# Mutating a minibinder against a bacterial guanylate cyclase domain

The target was a bacterial guanylate cyclase domain-containing protein.

Target sequence: MLATILFTDIVGSTQMAQQCGDQAWKILLDQHDKVCSEATERYRGRLVNHTGDGVMATFDGPGRGIACAKEIVEKASGLGLDIRCGLHTGECELRGDDAAGVAVHLASRVSTMAGPGDVLVSRTVRDLVSGSGVVFEDRGEHVLKGFSEKWRLYAAT

Starting binder sequence: MKNRSVEELYNLYLKKIKGDKDVYISKEEFEKIMSGDDPEEIYLRFLEVMRESGRVSQKLVVTFFSFIEKLEEEQ

Predicted starting complex, target first:
């Protein structure tokens, strides 16, 4: 199926967990998970799984994926959590609480290139929302682990 | 059980932060946050109060949460 894939990560989560303590960190993670699930539902996405310190979700359109990512970043900042997001649109296969395909790996790699608070997207995603009013900052070409060609990435602003 | 008043806890918090304005909490805010003994409720009230003030940051959250976790370890 064709889908927009979103990955999120909590930046610096390992250090923060060590500094907060187990109970406090569990409370923060529960609040983070609530933010992610509510945002995903609001934008009619499918929350596929929790990736430890983040989530993977799919959307049937890139515009809703970007809007969801921005809401997660904003609301998680209200918890003191710095979120980075990566999005790509491509073919994938949903299998229960998992997804398979090259596009899934690409979206994951895009998220690892993002800075705190970034909603970073592939050129594919940027092009698909062209004319929608979403503004992008060109972040240049990147070599992504597991891919031989360079990928131009953009931050949604 | 804790044997300290909210005012005593606030003074301990101020001593911990040593004047660091980035993690400052007002006495009024601190009193609202510390209105009960249940740590889960304290953490949730902290997030609510600080979000309303617009001053939530990772440093502030870590600083306050570690302060509360240390107090719980003393029981």

All structures and outcomes here were computed rather than measured, with each mutation's effect inferred from the predicted interface.

## 1. E40→N + L47→Y

The binder mutant E40→N + L47→Y ranked lower than the starting design, which remained the baseline. Both positions lie on the binder's third helix. N40 loosened a contact with target I27, while Y47 gained a hydrogen bond to the backbone of target L79 but left L28. The new bond may not have repaid the lost hydrophobic packing.

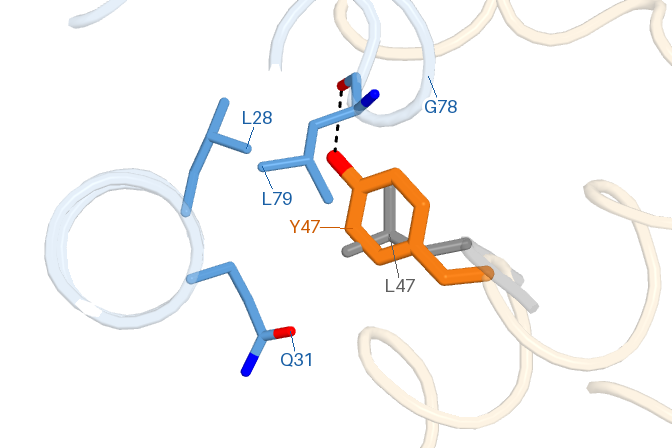
L47→Y, with the old side chain in gray, the new one in orange, and target L28, Q31, G78 and L79 in blue. Throughout, dashed lines are the polar contacts of just the one model drawn; only those that persist from model to model count as bonds in the text.

## 2. E40→F + F65→W

E40→F + F65→W was expected to reduce affinity sharply. F65, on the binder's fourth helix, had rested against target C20, A24 and L28. Tryptophan may have been too bulky there, but the mutant could not be placed reliably, leaving its contacts unknown.

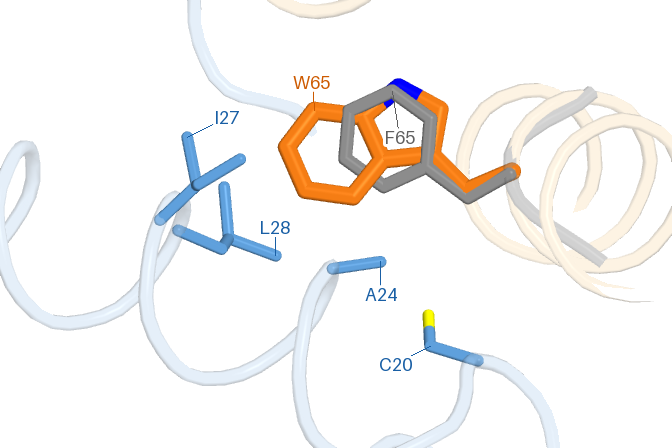
F65→W beside target C20, A24, I27 and L28.

## 3. R51→S + Q58→L

With R51→S + Q58→L, the design ranked far lower. In the baseline, R51 on helix 3 only grazed target G78, while Q58 on helix 4 lay against target M16. Leucine removed glutamine's polar tip, a possible cause that the uncertain structure could not confirm.

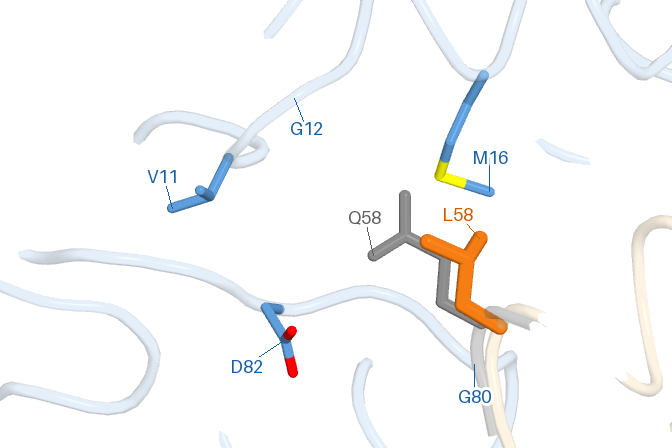
Q58→L with target V11, G12, M16, G80 and D82.

## 4. P39→L + V56→A

P39→L + V56→A ranked higher and became the baseline. On helix 3, L39 packed against target Q23, which proline had hardly reached. In the binder's loop, A56 kept target G78 but released L79, and nearby Q58 gained a backbone-to-backbone hydrogen bond with target G80. The smaller alanine may have let the two main chains approach.

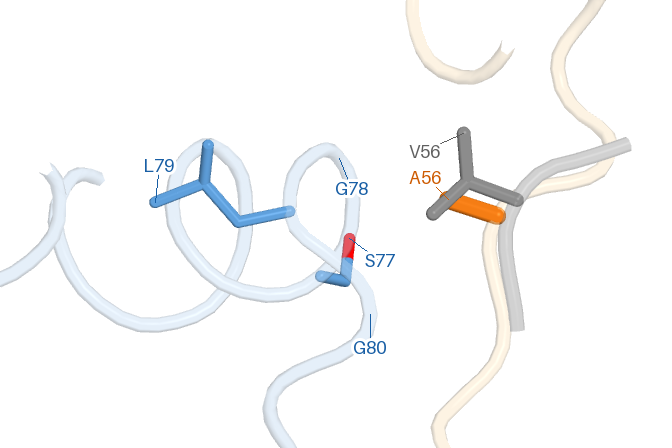
V56→A next to target S77, G78, L79 and G80.

## 5. Y43→T + F65→W

The Y43→T + F65→W mutant was expected to be a much weaker binder. Threonine on helix 3 retained target I27 but lost A24, and W65 retained target C20 and A24 but lost L28. Binder L44 also came away from target I27 and Q31, suggesting a poorer fit along that target helix despite new contacts with L79 and G80.

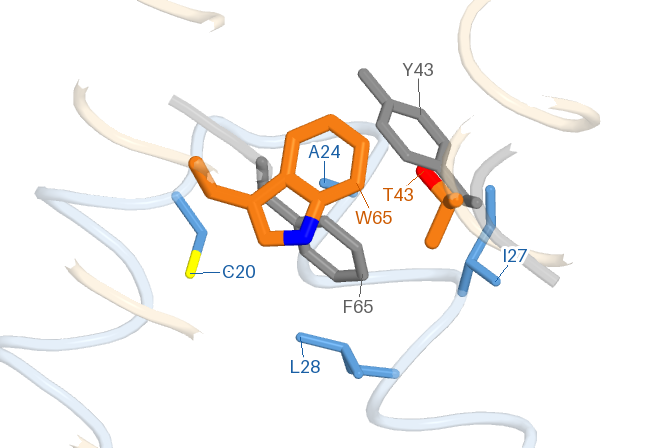
Y43→T + F65→W with target C20, A24, I27 and L28.

## 6. R51→I + E69→Q

R51→I + E69→Q was expected to enhance affinity, and both mutations were carried forward. Where arginine had met target G78, isoleucine met L79, a plausible gain from pairing two hydrophobic side chains. Q69 on helix 4 only skimmed target C20 and G21, while binder Y43 regained contact with target Q23. Either mutation could have contributed.

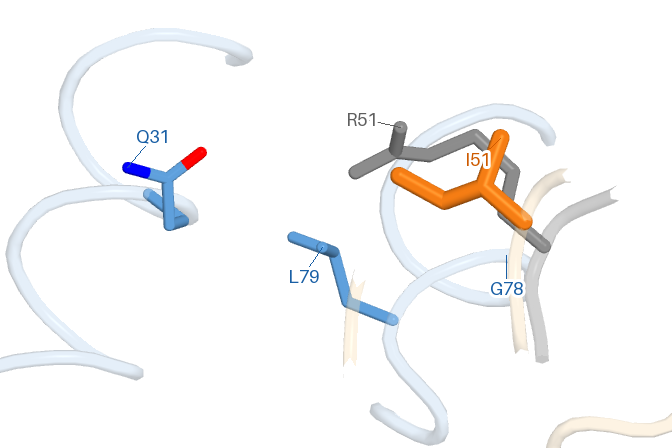
R51→I near target Q31, G78 and L79.

## 7. V61→I + F65→V

V61→I + F65→V ranked far below the new baseline. On helix 4, V61 had touched target M16, and F65 had covered target C20 and A24. No dependable arrangement emerged for the mutant, though valine was perhaps too short to replace the aromatic ring.

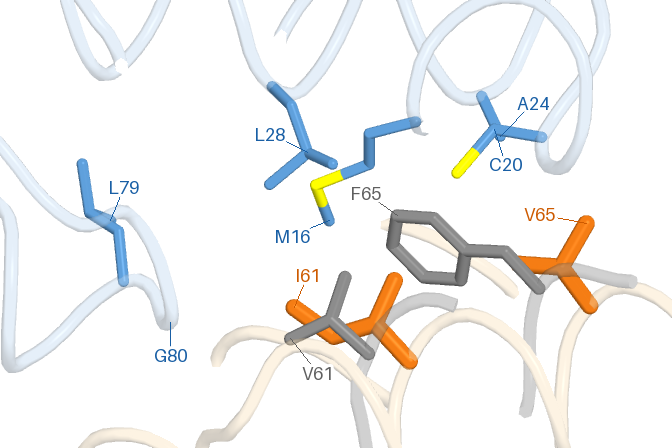
V61→I + F65→V among target M16, C20, A24, L28, L79 and G80.

## 8. L39→F + F65→L

A weaker binder was expected from L39→F + F65→L. Position 39 made only glancing contact with target Q23 before and after, and L65 still reached target C20 and A24. However, binder Q58 lost its backbone bond to target G80, hinting that a local change had shifted helix 4.

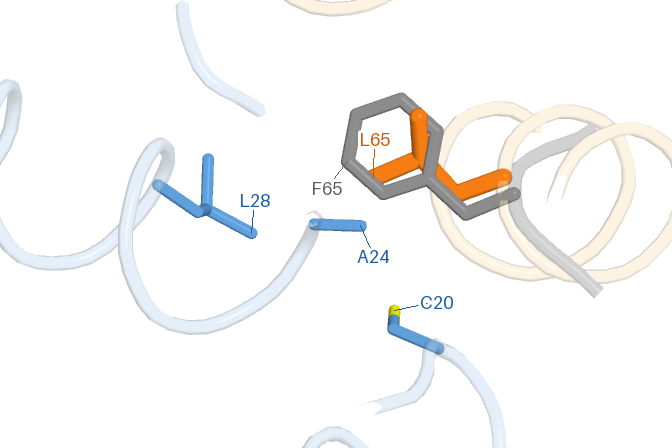
F65→L facing target C20, A24 and L28.

## 9. E40→S + L47→N

The pair E40→S + L47→N ranked far lower. S40 scarcely reached target I27, N47 lost target L28, and binder Y43 slid from target Q23 and A24 toward L28. Binder Q58 picked up contacts with target L81 and D82, apparently too little to compensate. Like tyrosine earlier, asparagine seemed a poor substitute for leucine against this hydrophobic patch.

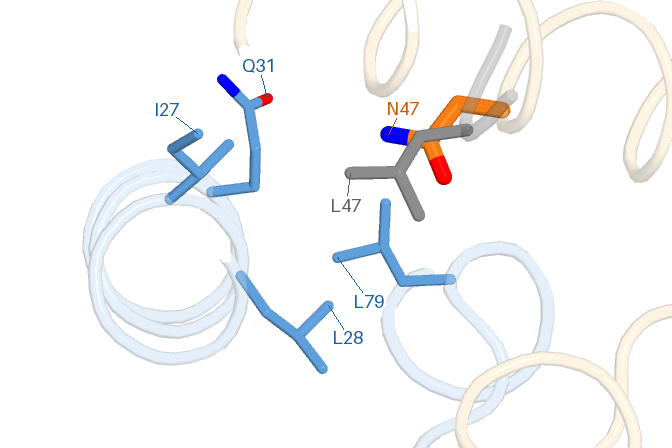
L47→N with target I27, L28, Q31 and L79.

## 10. L39→S + Q58→R

L39→S + Q58→R left predicted affinity about unchanged, so the baseline stood. S39 formed a hydrogen bond with target Q23. R58 stayed on target M16 but exchanged bonds to the backbone of V11 and G80 for one to the backbone of G12. The polar gains and losses may have roughly cancelled.

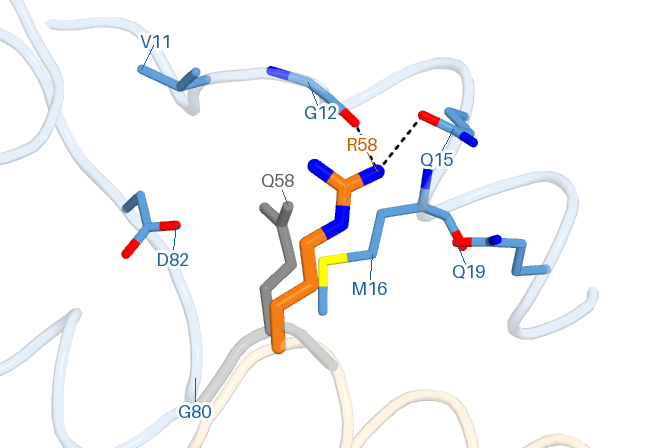
Q58→R among target V11, G12, Q15, M16, Q19, G80 and D82.

## 11. S57→R + F65→L

A large drop in affinity was expected for S57→R + F65→L. Binder loop position 57 merely brushed target G80 with either side chain, and L65 kept target C20 and A24. As in mutant 8, binder Q58 lost its backbone bond to target G80. That cast suspicion on the shared F65→L, although the contacts did not explain the steeper fall here.

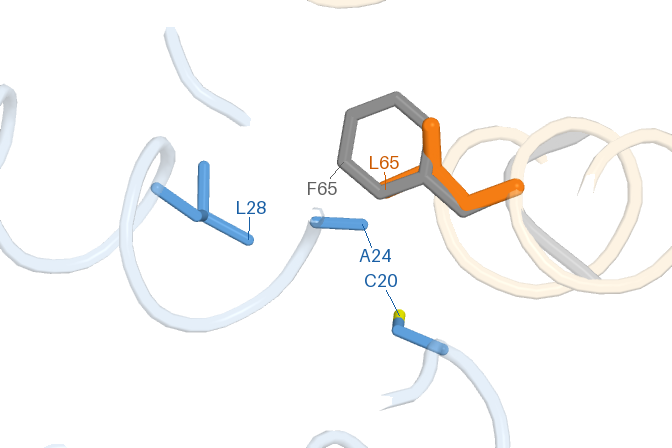
F65→L alongside target C20, A24 and L28.

## 12. L39→T + Q58→I

L39→T + Q58→I also ranked far lower. T39, like leucine, stayed at the fringe of target Q23. I58 lay against target M16 and D82, but the hydrogen bonds to V11 and G80 disappeared. Together with the leucine and arginine results, this suggested that position 58 needed a side chain able to donate a hydrogen bond to the target's backbone.

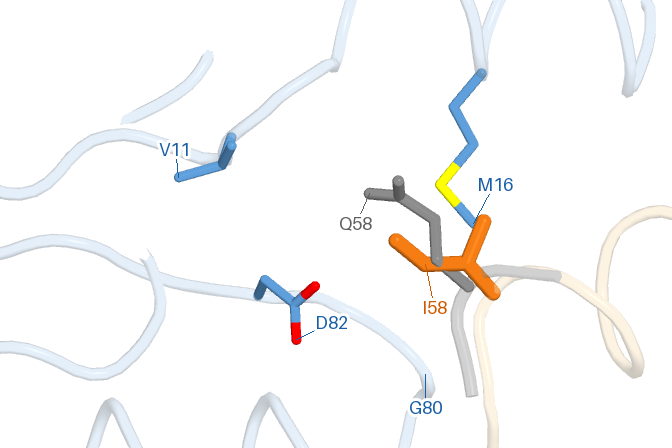
Q58→I beside target V11, M16, G80 and D82.

## 13. Y43→L + Q69→L

Y43→L + Q69→L was expected to make a far weaker binder. L43 held target A24 and I27 but lost Q23, while L69 remained only loosely near target C20 and G21. These modest changes did not account for so large a decline.

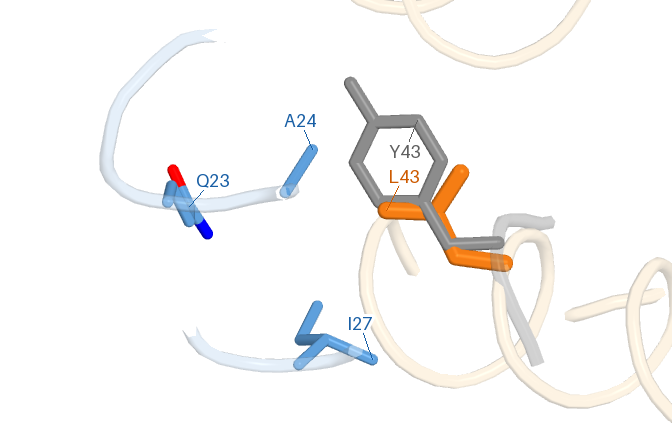
Y43→L with target Q23, A24 and I27.

## 14. A56→L + F65→L

Combining A56→L + F65→L put the design far lower in the ranking. A56 had sat against target G78, and F65 against target C20 and A24, but the mutant's placement was uncertain. Leucine might have crowded the loop, though F65→L had already appeared in two lower-ranked mutants.

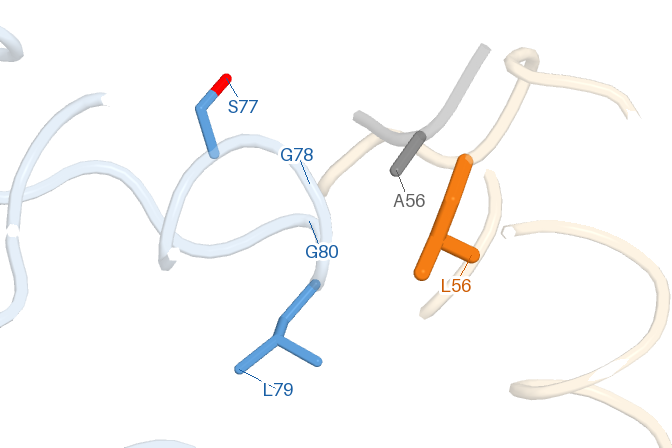
A56→L near target S77, G78, L79 and G80.

## 15. L39→S + Y43→D

L39→S + Y43→D was expected to reduce affinity greatly. Y43 had spanned target Q23, A24 and I27, and the mutant yielded no trustworthy complex. Because S39 had been tolerated in mutant 10, the likelier problem was a charged aspartate facing nonpolar A24 and I27.

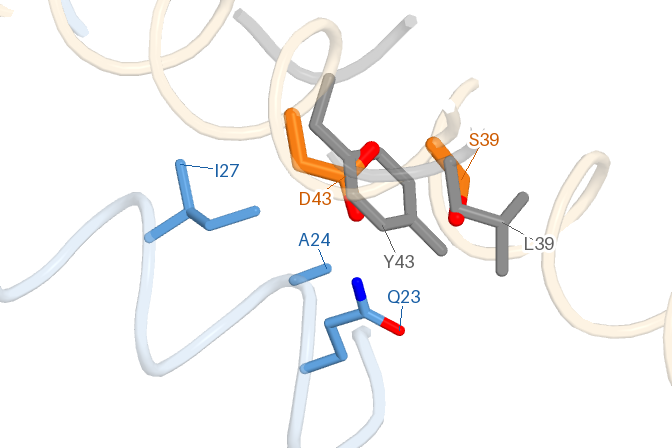
L39→S + Y43→D laid onto the baseline's pose, with target Q23, A24 and I27.

## 16. Y43→I + Q69→T

Y43→I + Q69→T was expected to give a stronger binder and became the baseline. I43 kept target A24 and I27 while releasing Q23, just as leucine had. T69 turned a marginal contact into a hydrogen bond with the backbone of target C20 and packing against G21. That bond may explain the contrast with mutant 13, although isoleucine's shape could also have mattered.

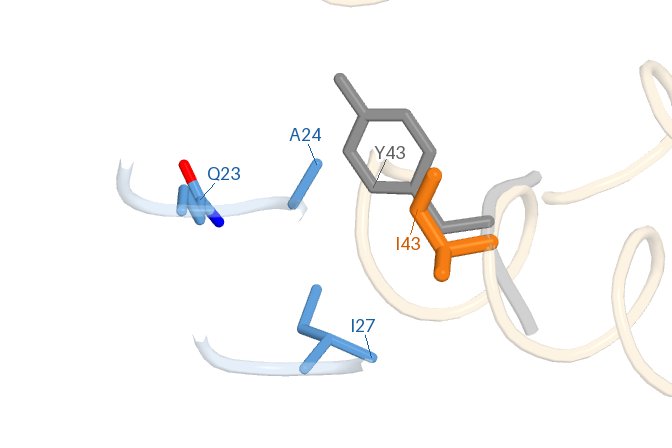
Y43→I facing target Q23, A24 and I27.

## 17. E40→K + A56→P

E40→K + A56→P ranked about level with the baseline and was not kept. K40 lay against target I27 as glutamate had, suggesting that side-chain reach mattered more than charge. P56 kept target G78 and added S77. Elsewhere, binder M50 gained target L79 while binder L44 lost target I27.

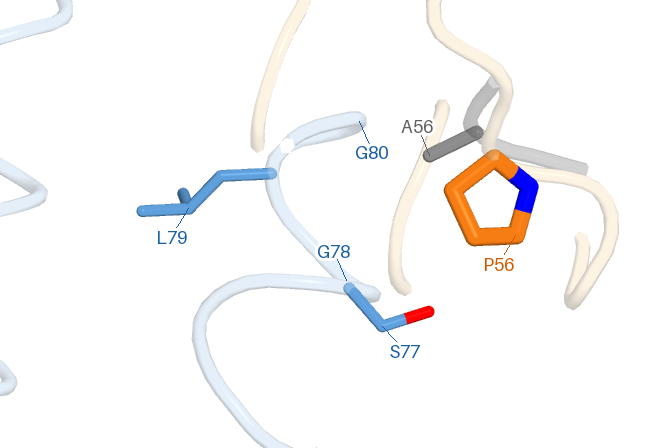
A56→P beside target S77, G78, L79 and G80.

## What this target wants from a binder

The best design was mutant 16, carrying P39→L + Y43→I + R51→I + V56→A + E69→T relative to the start. It ranked far higher than the starting design, and its interface was predicted with confidence.

Final binder sequence: MKNRSVEELYNLYLKKIKGDKDVYISKEEFEKIMSGDDLEEIILRFLEVMIESGRASQKLVVTFFSFITKLEEEQ

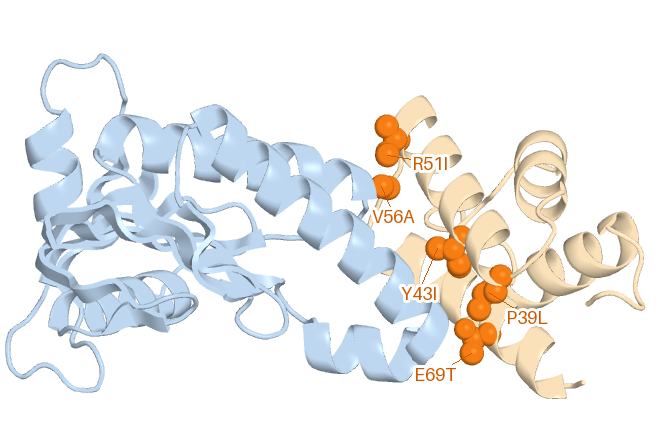
The final complex, with the target in pale blue, the binder in pale orange, and side chains that differ from the start as orange spheres.

Mutations always came in pairs, so preferences at single positions remain inferences. On binder helix 3, the predictions favored a hydrophobic face: L39 on target Q23, I43 on A24 and I27, L44 on I27 and Q31, and L47 on L28 and L79. Isoleucine suited position 51, and position 40 accepted a long, flexible side chain of either charge. In the loop, a compact alanine or proline at 56 fitted against target G78.

On helix 4, they favored a nonpolar middle between polar ends. Binder V62 met target M16 and Q19, and F65 covered C20, A24 and L28. At one end, binder Q58 hydrogen-bonded to target V11, G80 and D82. At the other, binder T69 bonded to the backbone of target C20.

The predictions argued against replacing binder F65 or L47, since every mutant that did so ranked lower. They also disfavored designs with a purely hydrophobic side chain at 58 or a short polar or charged one at 43.